Designing a minibinder against a cupin domain protein

The target is a cupin domain-containing protein from a Candidatus Saccharibacteria bacterium.

Target sequence: MFEARDGYERSVLLTENDFKSDTKLQLMRLAPGQSIKPHHHNTRTECFRIVSAEGQIKINGDVVAQTENDVVLCEPGDVHEFINTSTKEALTVLVVLTNDPGNQDMIWEQ

Starting binder: QERIVNPKQLEHFAEILKRLLFRVGSFDDDDETKGFSPAQKREIIELLSDFLVNVMEAPRRALEEERRRARAQ

Predicted starting complex, target first:
Amino acid sequence: MFEARDGYERSVLLTENDFKSDTKLQLMRLAPGQSIKPHHHNTRTECFRIVSAEGQIKINGDVVAQTENDVVLCEPGDVHEFINTSTKEALTVLVVLTNDPGNQDMIWEQ
Amino acid sequence: QERIVNPKQLEHFAEILKRLLFRVGSFDDDDETKGFSPAQKREIIELLSDFLVNVMEAPRRALEEERRRARAQ
């Protein structure tokens, strides 16, 4: 079930209740032309996989992934950004994340 | 400047994905406390399996891309 967030949709597939750990599995979905603004985490570590279609994942200003099945490691301190460059298709990204202390670890660059 | 994938961290995430697959695979199909349907369980297993494959292949794909660039010169 996707829930609206600021500028994207999110589906939390698996949580700490499923594994008794600090690990979460979720999907992010950006509509055509949407983006998630640059941000970083001080503690949270994330690994992304582009599930469909086309878009950009940037790390510290560099495009590091653009195509389906590209995998991106995002370590604490990495400034990252998601951009759906398509005018027609959603960008769907599967995320596994660990060491998440909560919303206070979301540090926006603007 | 070189942007390097951290292979040690990727191995860590591969181990996390394996543990998640094992845990999801052990869910009882009639586990009323979680509310997963059998179709939802299969979908999550597929997503995790594909993720794991791509995480495990990422270092090799990066090395092969480097070799292709070297030969093209």

All structures and outcomes here are computed predictions, and none has been checked by experiment.

1. The first variant gives the binder isoleucine in place of Leu17, glutamine in place of Arg23 and histidine in place of Phe51. Predicted binding is improved. His51 keeps most of the phenylalanine's packing, against the target's Cys47, Arg49, Leu94 and Val96, and adds a hydrogen bond to Arg49. A polar ring plausibly suits this meeting of greasy and charged side chains, although the replacements share the credit. Meanwhile, Ile17 loses steady contact with target Val96, and Gln23 gives up a hydrogen bond to the backbone of target Asp18. This becomes the working design.

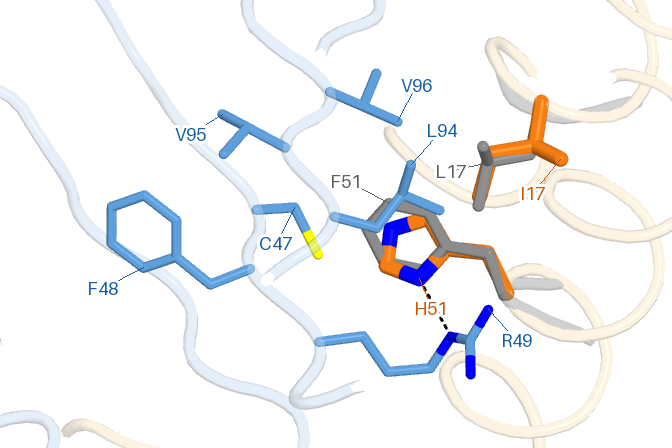
Histidine in place of Phe51 and isoleucine in place of Leu17 near target Cys47, Arg49, Leu94 and Val96, with old side chains gray, new ones orange and target residues blue. Throughout, dashed lines are the polar contacts of just the one model drawn; some don't hold up in repeat predictions, and the text doesn't count them.

2. With serine in place of Gln1, methionine in place of both Gln9 and Leu20, and valine in place of Gln23, the modelled interaction gets stronger. Met9 adds the target's Thr45 to an existing contact with Leu73. Met20 stays on target Phe19 and trades Thr23 for Leu25 and Val96, while Val23 also rests on Phe19. Flexible, nonpolar methionines probably help the first helix fit this hydrophobic surface. All four replacements are carried forward.

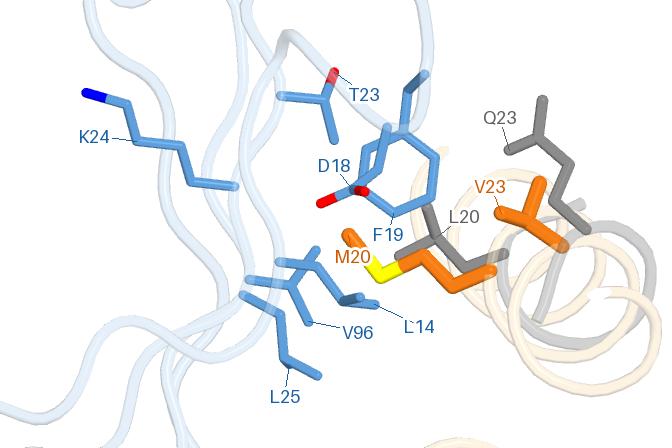
Methionine in place of Leu20 and valine in place of Gln23, with target Phe19, Thr23, Leu25 and Val96.

3. Next come alanine in place of Arg3, glutamine in place of Phe13, phenylalanine in place of Ile17 and valine in place of Ile44. The variant scores far below the working design, with no reliable docked structure. In the working design, Phe13 lies across the target's Thr45, Glu46, Cys47, Leu73 and Val96. Swapping that broad ring for a polar amide is a likely cause, though it is not tested alone.

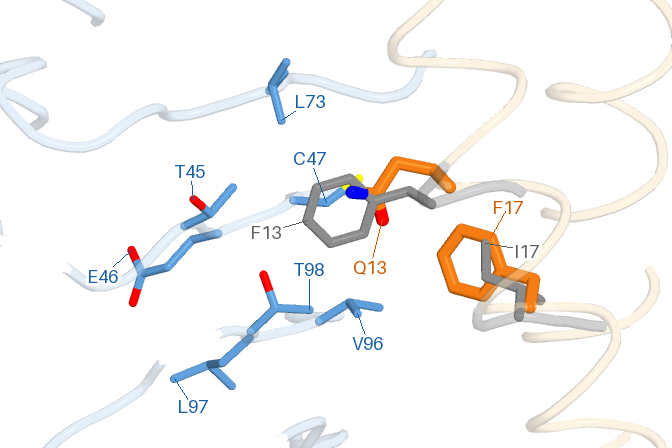
Glutamine in place of Phe13 and phenylalanine in place of Ile17, near target Thr45, Cys47, Leu73 and Val96.

4. Glutamate in place of Arg3, methionine in place of Leu10 and alanine in place of Phe27 leave predicted affinity far lower. The original residues touch the target's Val64, Leu73 (only lightly) and Leu14, respectively. The variant cannot be placed with confidence, so the effects of reversing a charge, removing a ring and reshaping position 10 stay entangled.

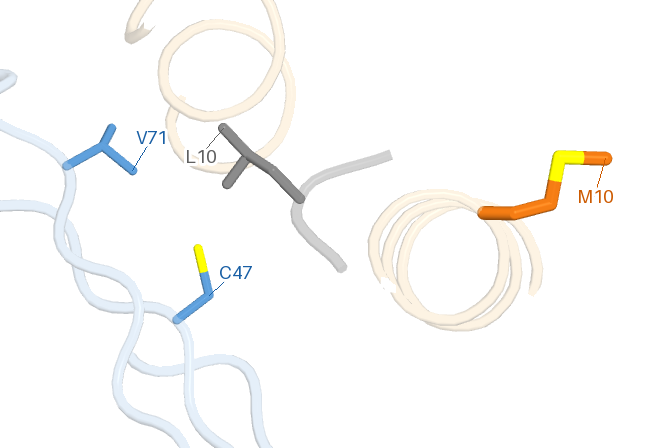
Methionine in place of Leu10 near target Cys47 and Val71, with the variant laid onto the working design's pose.

5. The binder takes arginine in place of Gly25, histidine in place of Lys34 and glutamine in place of Glu46. Predicted binding is essentially unchanged. None of these positions makes lasting contact with the target before or after, which probably explains the tolerance. The working design stays as it is.

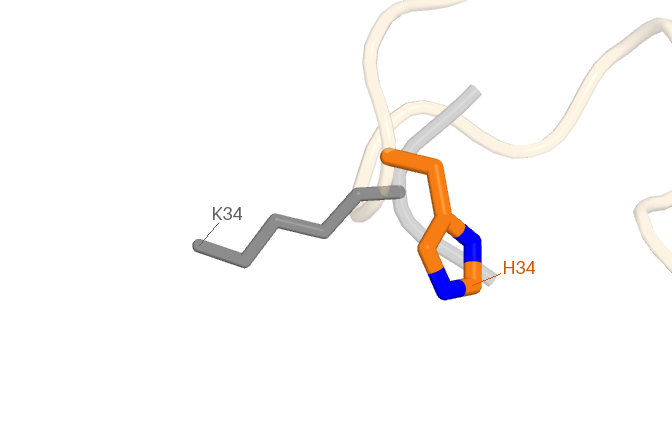
Histidine in place of Lys34, with the old binder laid onto the new pose and no target residue close enough to draw.

6. Arginine in place of Gly25 returns, with asparagine in place of Glu32, glutamine in place of Asn54 and lysine in place of Met56. This scores about level with the working design and is not kept. Only position 54 touches the target. The longer glutamine still lies against the target's Arg49 and Asn69 but loses the hydrogen bond to Asn69, suggesting that this bond is dispensable.

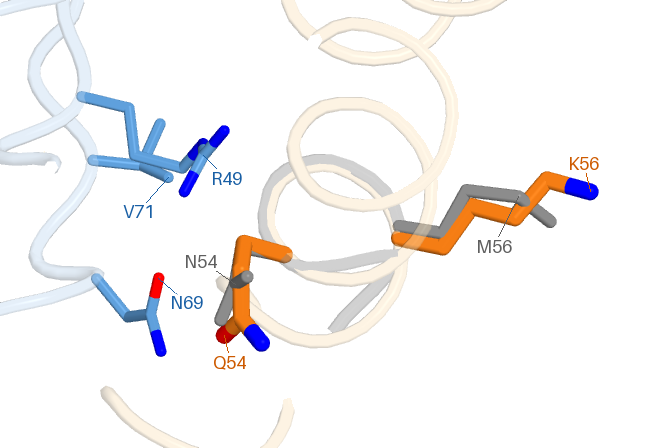
Glutamine in place of Asn54 and lysine in place of Met56, with target Arg49, Asn69 and Val71.

7. With glutamine in place of Arg3, tyrosine in place of Phe27 and valine in place of Phe36, predicted affinity hardly moves. Gln3 only grazes target Val64. Both phenylalanines had rested on target Leu14; now Val36 makes no steady contact, and Tyr27 hydrogen-bonds to target Asp18. The new bond may offset the lost packing, or these loop contacts may matter little. The working design stands.

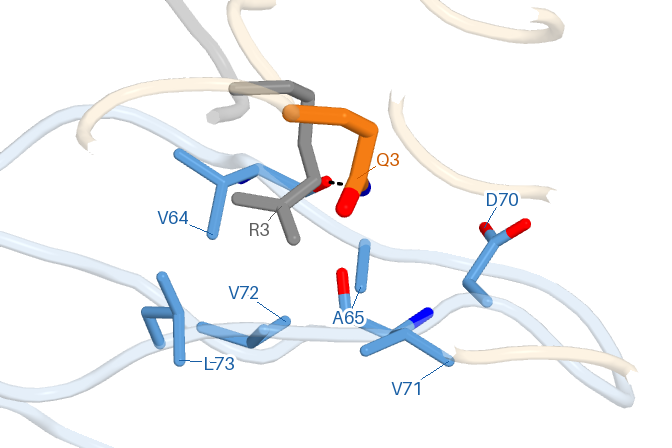
Glutamine in place of Arg3, near target Val64, Asp70 and Leu73.

8. This variant carries arginine in place of Val5, asparagine in place of Phe13 and tyrosine in place of Asn54. It is predicted to bind far more weakly. Tyr54 preserves the asparagine's contacts, and position 5 stays off the target. Asn13, however, retains only target Cys47 from the whole patch the ring covered, and the binder's Met9, Leu47 and His51 also lose packing. A small polar side chain seems a poor cover for that patch.

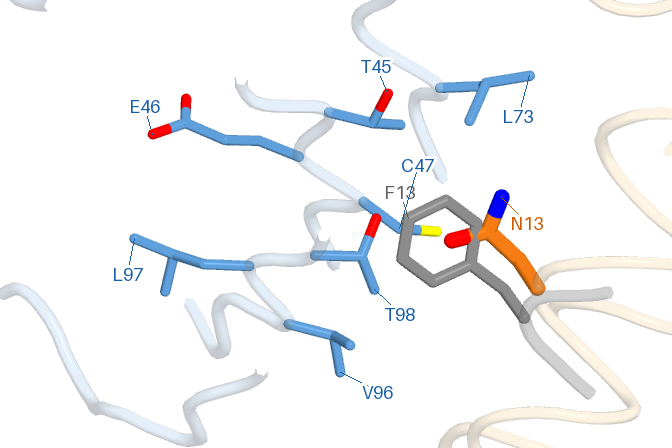
Asparagine in place of Phe13, with target Thr45, Glu46, Cys47, Leu73 and Val96.

9. Phenylalanine in place of Met9, leucine in place of Phe13 and asparagine in place of Phe27 sharply reduce predicted binding. No dependable complex emerges. Leucine keeps position 13 hydrophobic, so greasiness alone may not be enough there, but the changes facing the target's Leu73 and Leu14 could also be responsible.

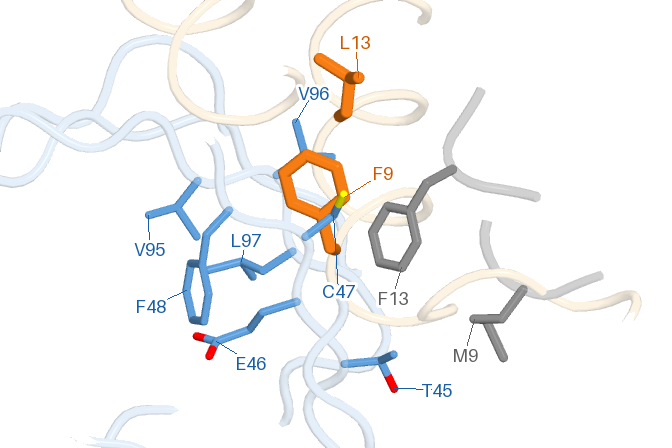
Leucine in place of Phe13 and phenylalanine in place of Met9 near target Thr45, Cys47 and Val96, laid onto the working design's pose.

10. Given leucine in place of Ile16, valine in place of Leu47 and glutamate in place of Asp50, the modelled interaction gets weaker. Val47 keeps its backbone hydrogen bond to target Arg49 and its contact with Leu94, but no longer reaches the target's Leu27 and Val51. Leu16 also loosens against target Thr98. These losses appear to outweigh the closer packing of Glu50 on Arg49.

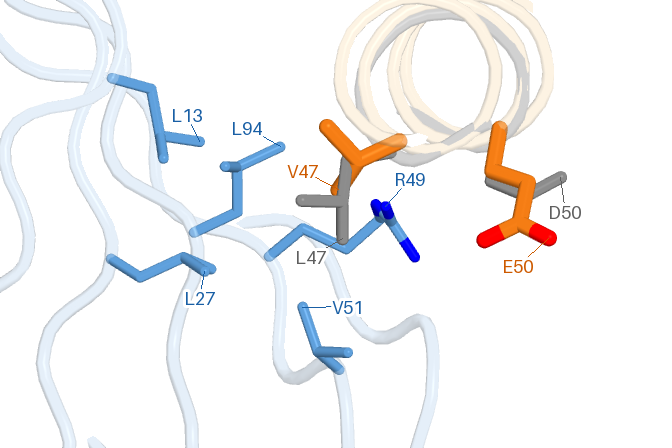
Valine in place of Leu47 and glutamate in place of Asp50, with target Leu27, Arg49, Val51 and Leu94.

11. Here the binder has leucine in place of Val24, phenylalanine in place of Leu47 and glutamate in place of Asp50. It scores far below the working design, and its position on the target is uncertain. A rigid ring may not fit where leucine nestles among the target's Leu27, Val51 and Leu94, although the larger residue at 24, facing target Leu14, is another candidate.

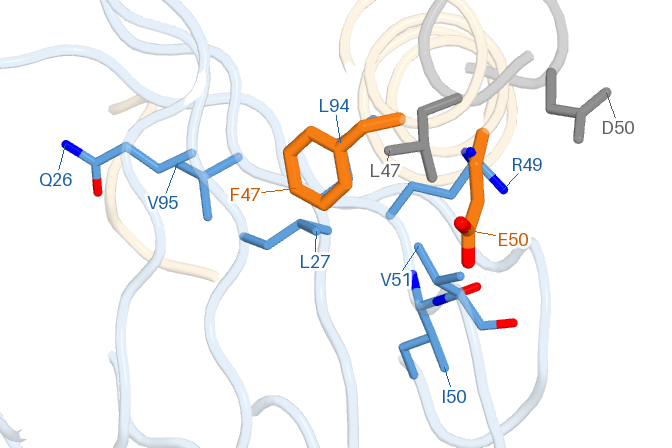
Phenylalanine in place of Leu47 and glutamate in place of Asp50 near target Leu27, Arg49 and Leu94, laid onto the working design's pose.

12. The replacements are isoleucine in place of Arg3, methionine in place of Phe13, leucine in place of Phe36 and arginine in place of Leu47. Predicted affinity is much lower, and no convincing binding mode is found. Methionine lacks the flat face that Phe13 presents to the target, and arginine would bring a positive charge into a hydrophobic site beside target Arg49. Either could be costly.

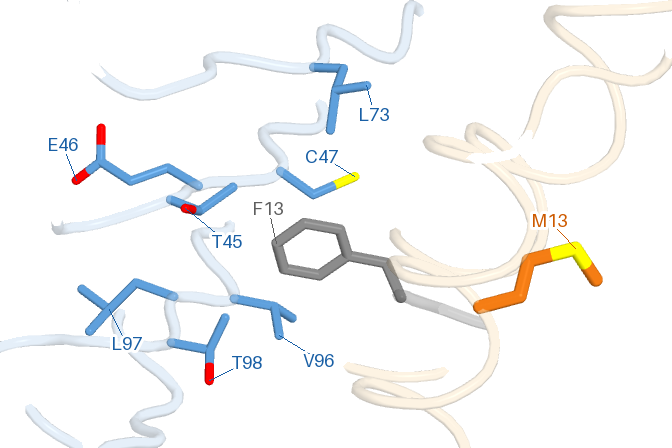
Methionine in place of Phe13 near target Thr45, Cys47, Leu73 and Val96, laid onto the working design's pose.

13. Tryptophan in place of both Arg3 and Asp50, aspartate in place of Phe27 and valine in place of Leu48 greatly weaken the modelled interaction. Valine may be too short to reach target Leu25 as Leu48 does, and aspartate puts a charge where a ring met target Leu14. Without a trustworthy pose, neither idea can be separated from the bulk of the tryptophans.

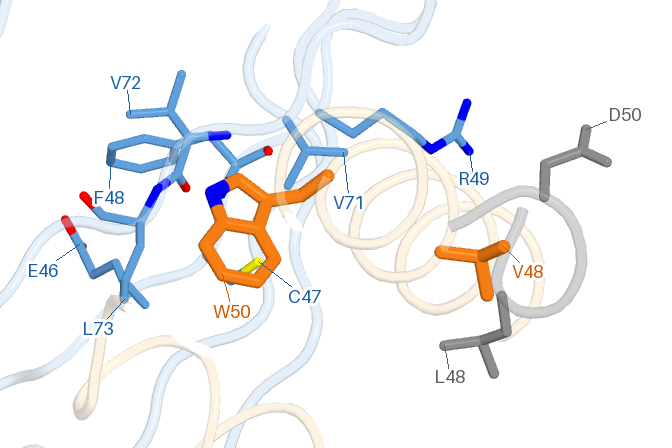
Valine in place of Leu48 and tryptophan in place of Asp50 near target Cys47, Arg49 and Val71, laid onto the working design's pose.

14. With valine in place of Arg3, phenylalanine in place of Val23 and tyrosine in place of Asn54, predicted binding is about the same. Phe23 spreads from the target's Phe19 onto Leu14 and Asp18, but Val3 leaves the interface and the binder's Val55 slips off target Val71. Tyr54 again preserves the asparagine's contacts, which points further toward position 13 as the trouble in variant 8. These replacements are not kept.

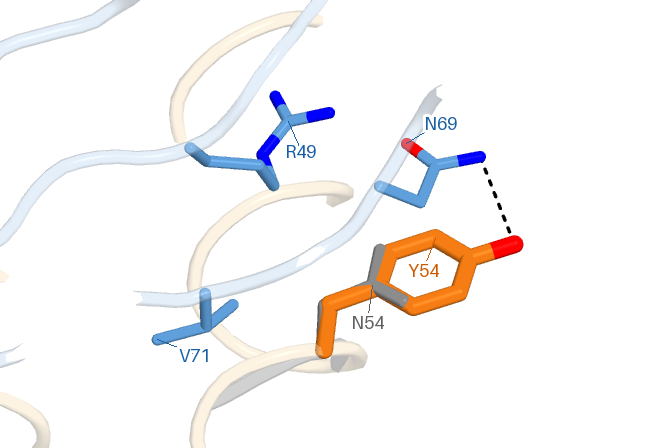
Tyrosine in place of Asn54, with target Arg49, Asn69 and Val71.

15. Phenylalanine in place of Met9 and leucine in place of Phe13 now come with methionine in place of Leu47. The variant is predicted to bind much more weakly. Phe9 gains the target's Cys47, Val71 and Val72, but Leu13 holds only Cys47 and Val96, and Met47 loses target Val51 and Leu94. Even a new salt bridge from binder Asp50 to target Arg49 does not compensate. A ring at 9 apparently cannot make up for the changes at 13 and 47.

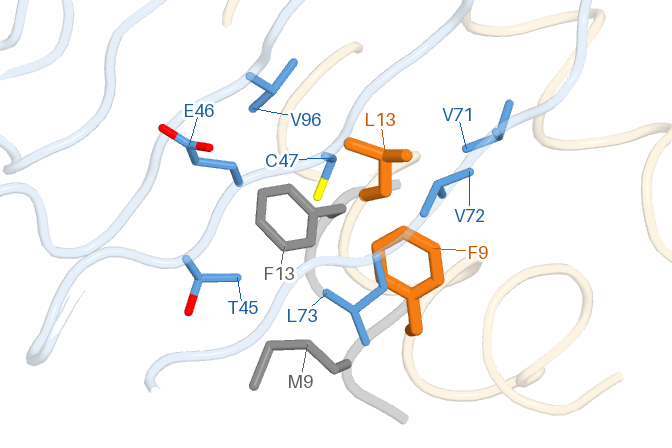
Leucine in place of Phe13 and phenylalanine in place of Met9, with target Cys47, Val71, Leu73 and Val96.

16. This variant has methionine in place of both Arg3 and Arg61, leucine in place of Met20 and glutamate in place of Asp50. Predicted binding is reduced. Back at position 20, leucine touches target Thr23 and misses Leu25, supporting the idea that methionine's reach is useful. Neither new methionine holds the target, however, and Glu50, despite packing on target Arg49, has appeared only in lower-scoring variants, so the cause is unsettled.

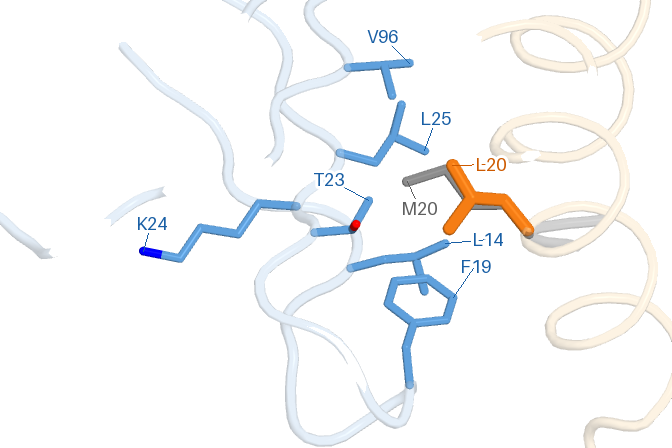
Leucine in place of Met20, with target Phe19, Thr23, Leu25 and Val96.

17. Phenylalanine in place of Leu48, lysine in place of His51 and glutamine in place of Arg61 put the variant far below the working design. Its docking is too uncertain to read. Lysine would replace a ring that hydrogen-bonds to target Arg49 with a charge likely to repel it, and Phe48 may crowd target Leu25.

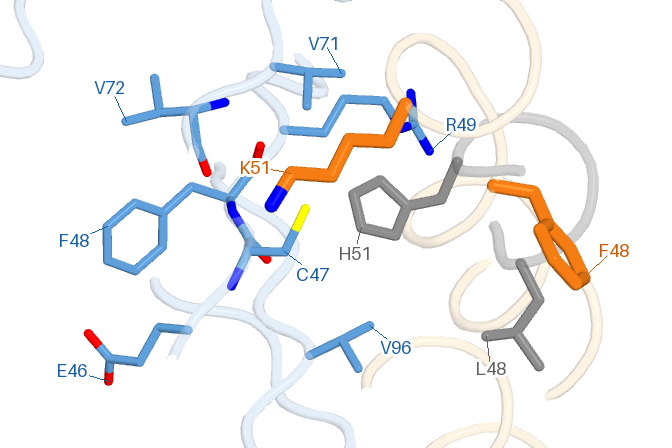
Lysine in place of His51 and phenylalanine in place of Leu48 near target Cys47, Arg49 and Val96, laid onto the working design's pose.

18. With histidine in place of Lys34 and alanine in place of both Pro59 and Leu63, the binder is predicted to bind more tightly. None of these positions steadily touches the target, so direct contacts do not explain the gain. Elsewhere, binder Val5 settles on target Leu73 and binder Ala58 on target Val71, while binder Asn6 loses its hydrogen bond to target Glu75. Proline disrupts helices and alanine favors them, so a more regular second helix is one possible reason. This becomes the working design.

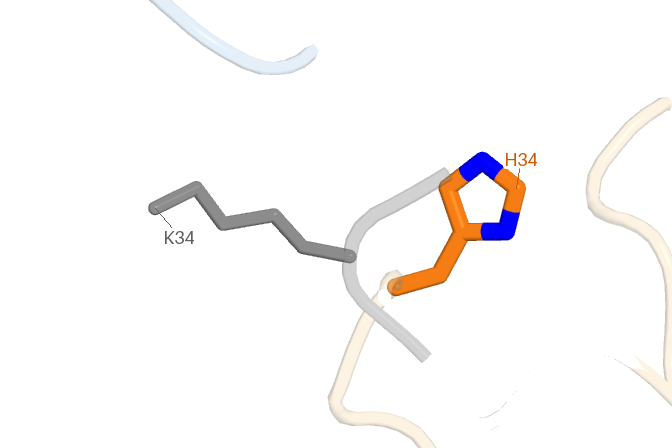
Histidine in place of Lys34, with no target residue close enough to draw.

19. The binder receives phenylalanine in place of Val23, tyrosine in place of Phe27 and tryptophan in place of His51. Predicted affinity is far lower. The first two were tolerated in variants 14 and 7, so suspicion falls on Trp51. It touches more of the target, adding Phe48, Val95 and Val96, but loses the hydrogen bond to Arg49. Nearby, binder Leu47 leaves target Leu27 and binder Asn54 leaves Arg49, as though the larger ring displaces its neighbors.

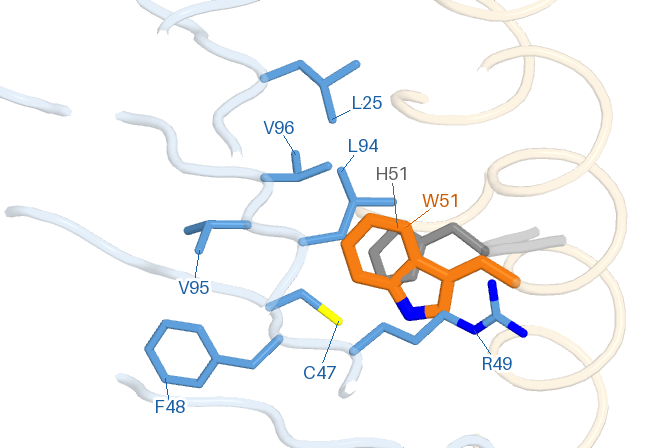
Tryptophan in place of His51, with target Cys47, Phe48, Arg49, Leu94 and Val96.

The best design overall is variant 18, which includes the replacements from variants 1 and 2. It scores far above the starting binder, and its interface is predicted with confidence.

Final binder: SERIVNPKMLEHFAEIIKRMLFVVGSFDDDDETHGFSPAQKREIIELLSDHLVNVMEAARRAAEEERRRARAQ

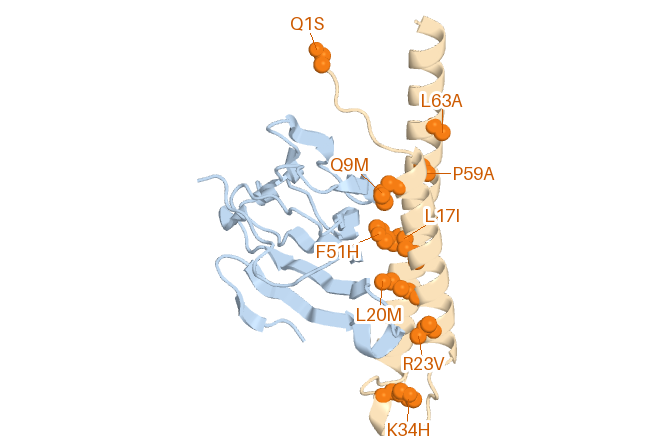
The final complex, with the target pale blue, the binder pale orange and side chains that differ from the start as orange spheres.

The predictions favor a binder that lays two helices across the target's largely hydrophobic strands, though every variant changes several residues and single-position preferences remain inferences. On the first helix, the clearest preference is phenylalanine at 13, covering the target's Thr45, Glu46, Cys47, Leu73 and Val96. Every variant without it scores far lower, whether the substitute is polar or aliphatic. Flexible nonpolar side chains are favored on either side, with Met9 on target Thr45 and Leu73, and Met20 on target Phe19, Leu25 and Val96.

On the second helix, the predictions favor leucine at 47 against the target's Leu27, Val51 and Leu94, leucine at 48 against target Leu25, and a compact polar ring, histidine, at 51 beside target Arg49. Alanines at 59 and 63, in a helix freed of its proline, accompany the last gain. Binder positions 23 and 54 accept varied side chains, and 25, 32 and 34 appear permissive.

The changes to avoid are removing the ring at 13, reshaping the leucines at 47 and 48, and putting lysine or tryptophan at 51. Glutamate at 50 and nonaromatic residues at 27 also deserve caution. Touching more of this target does not by itself improve predicted binding, especially when the central side chains lose their fit.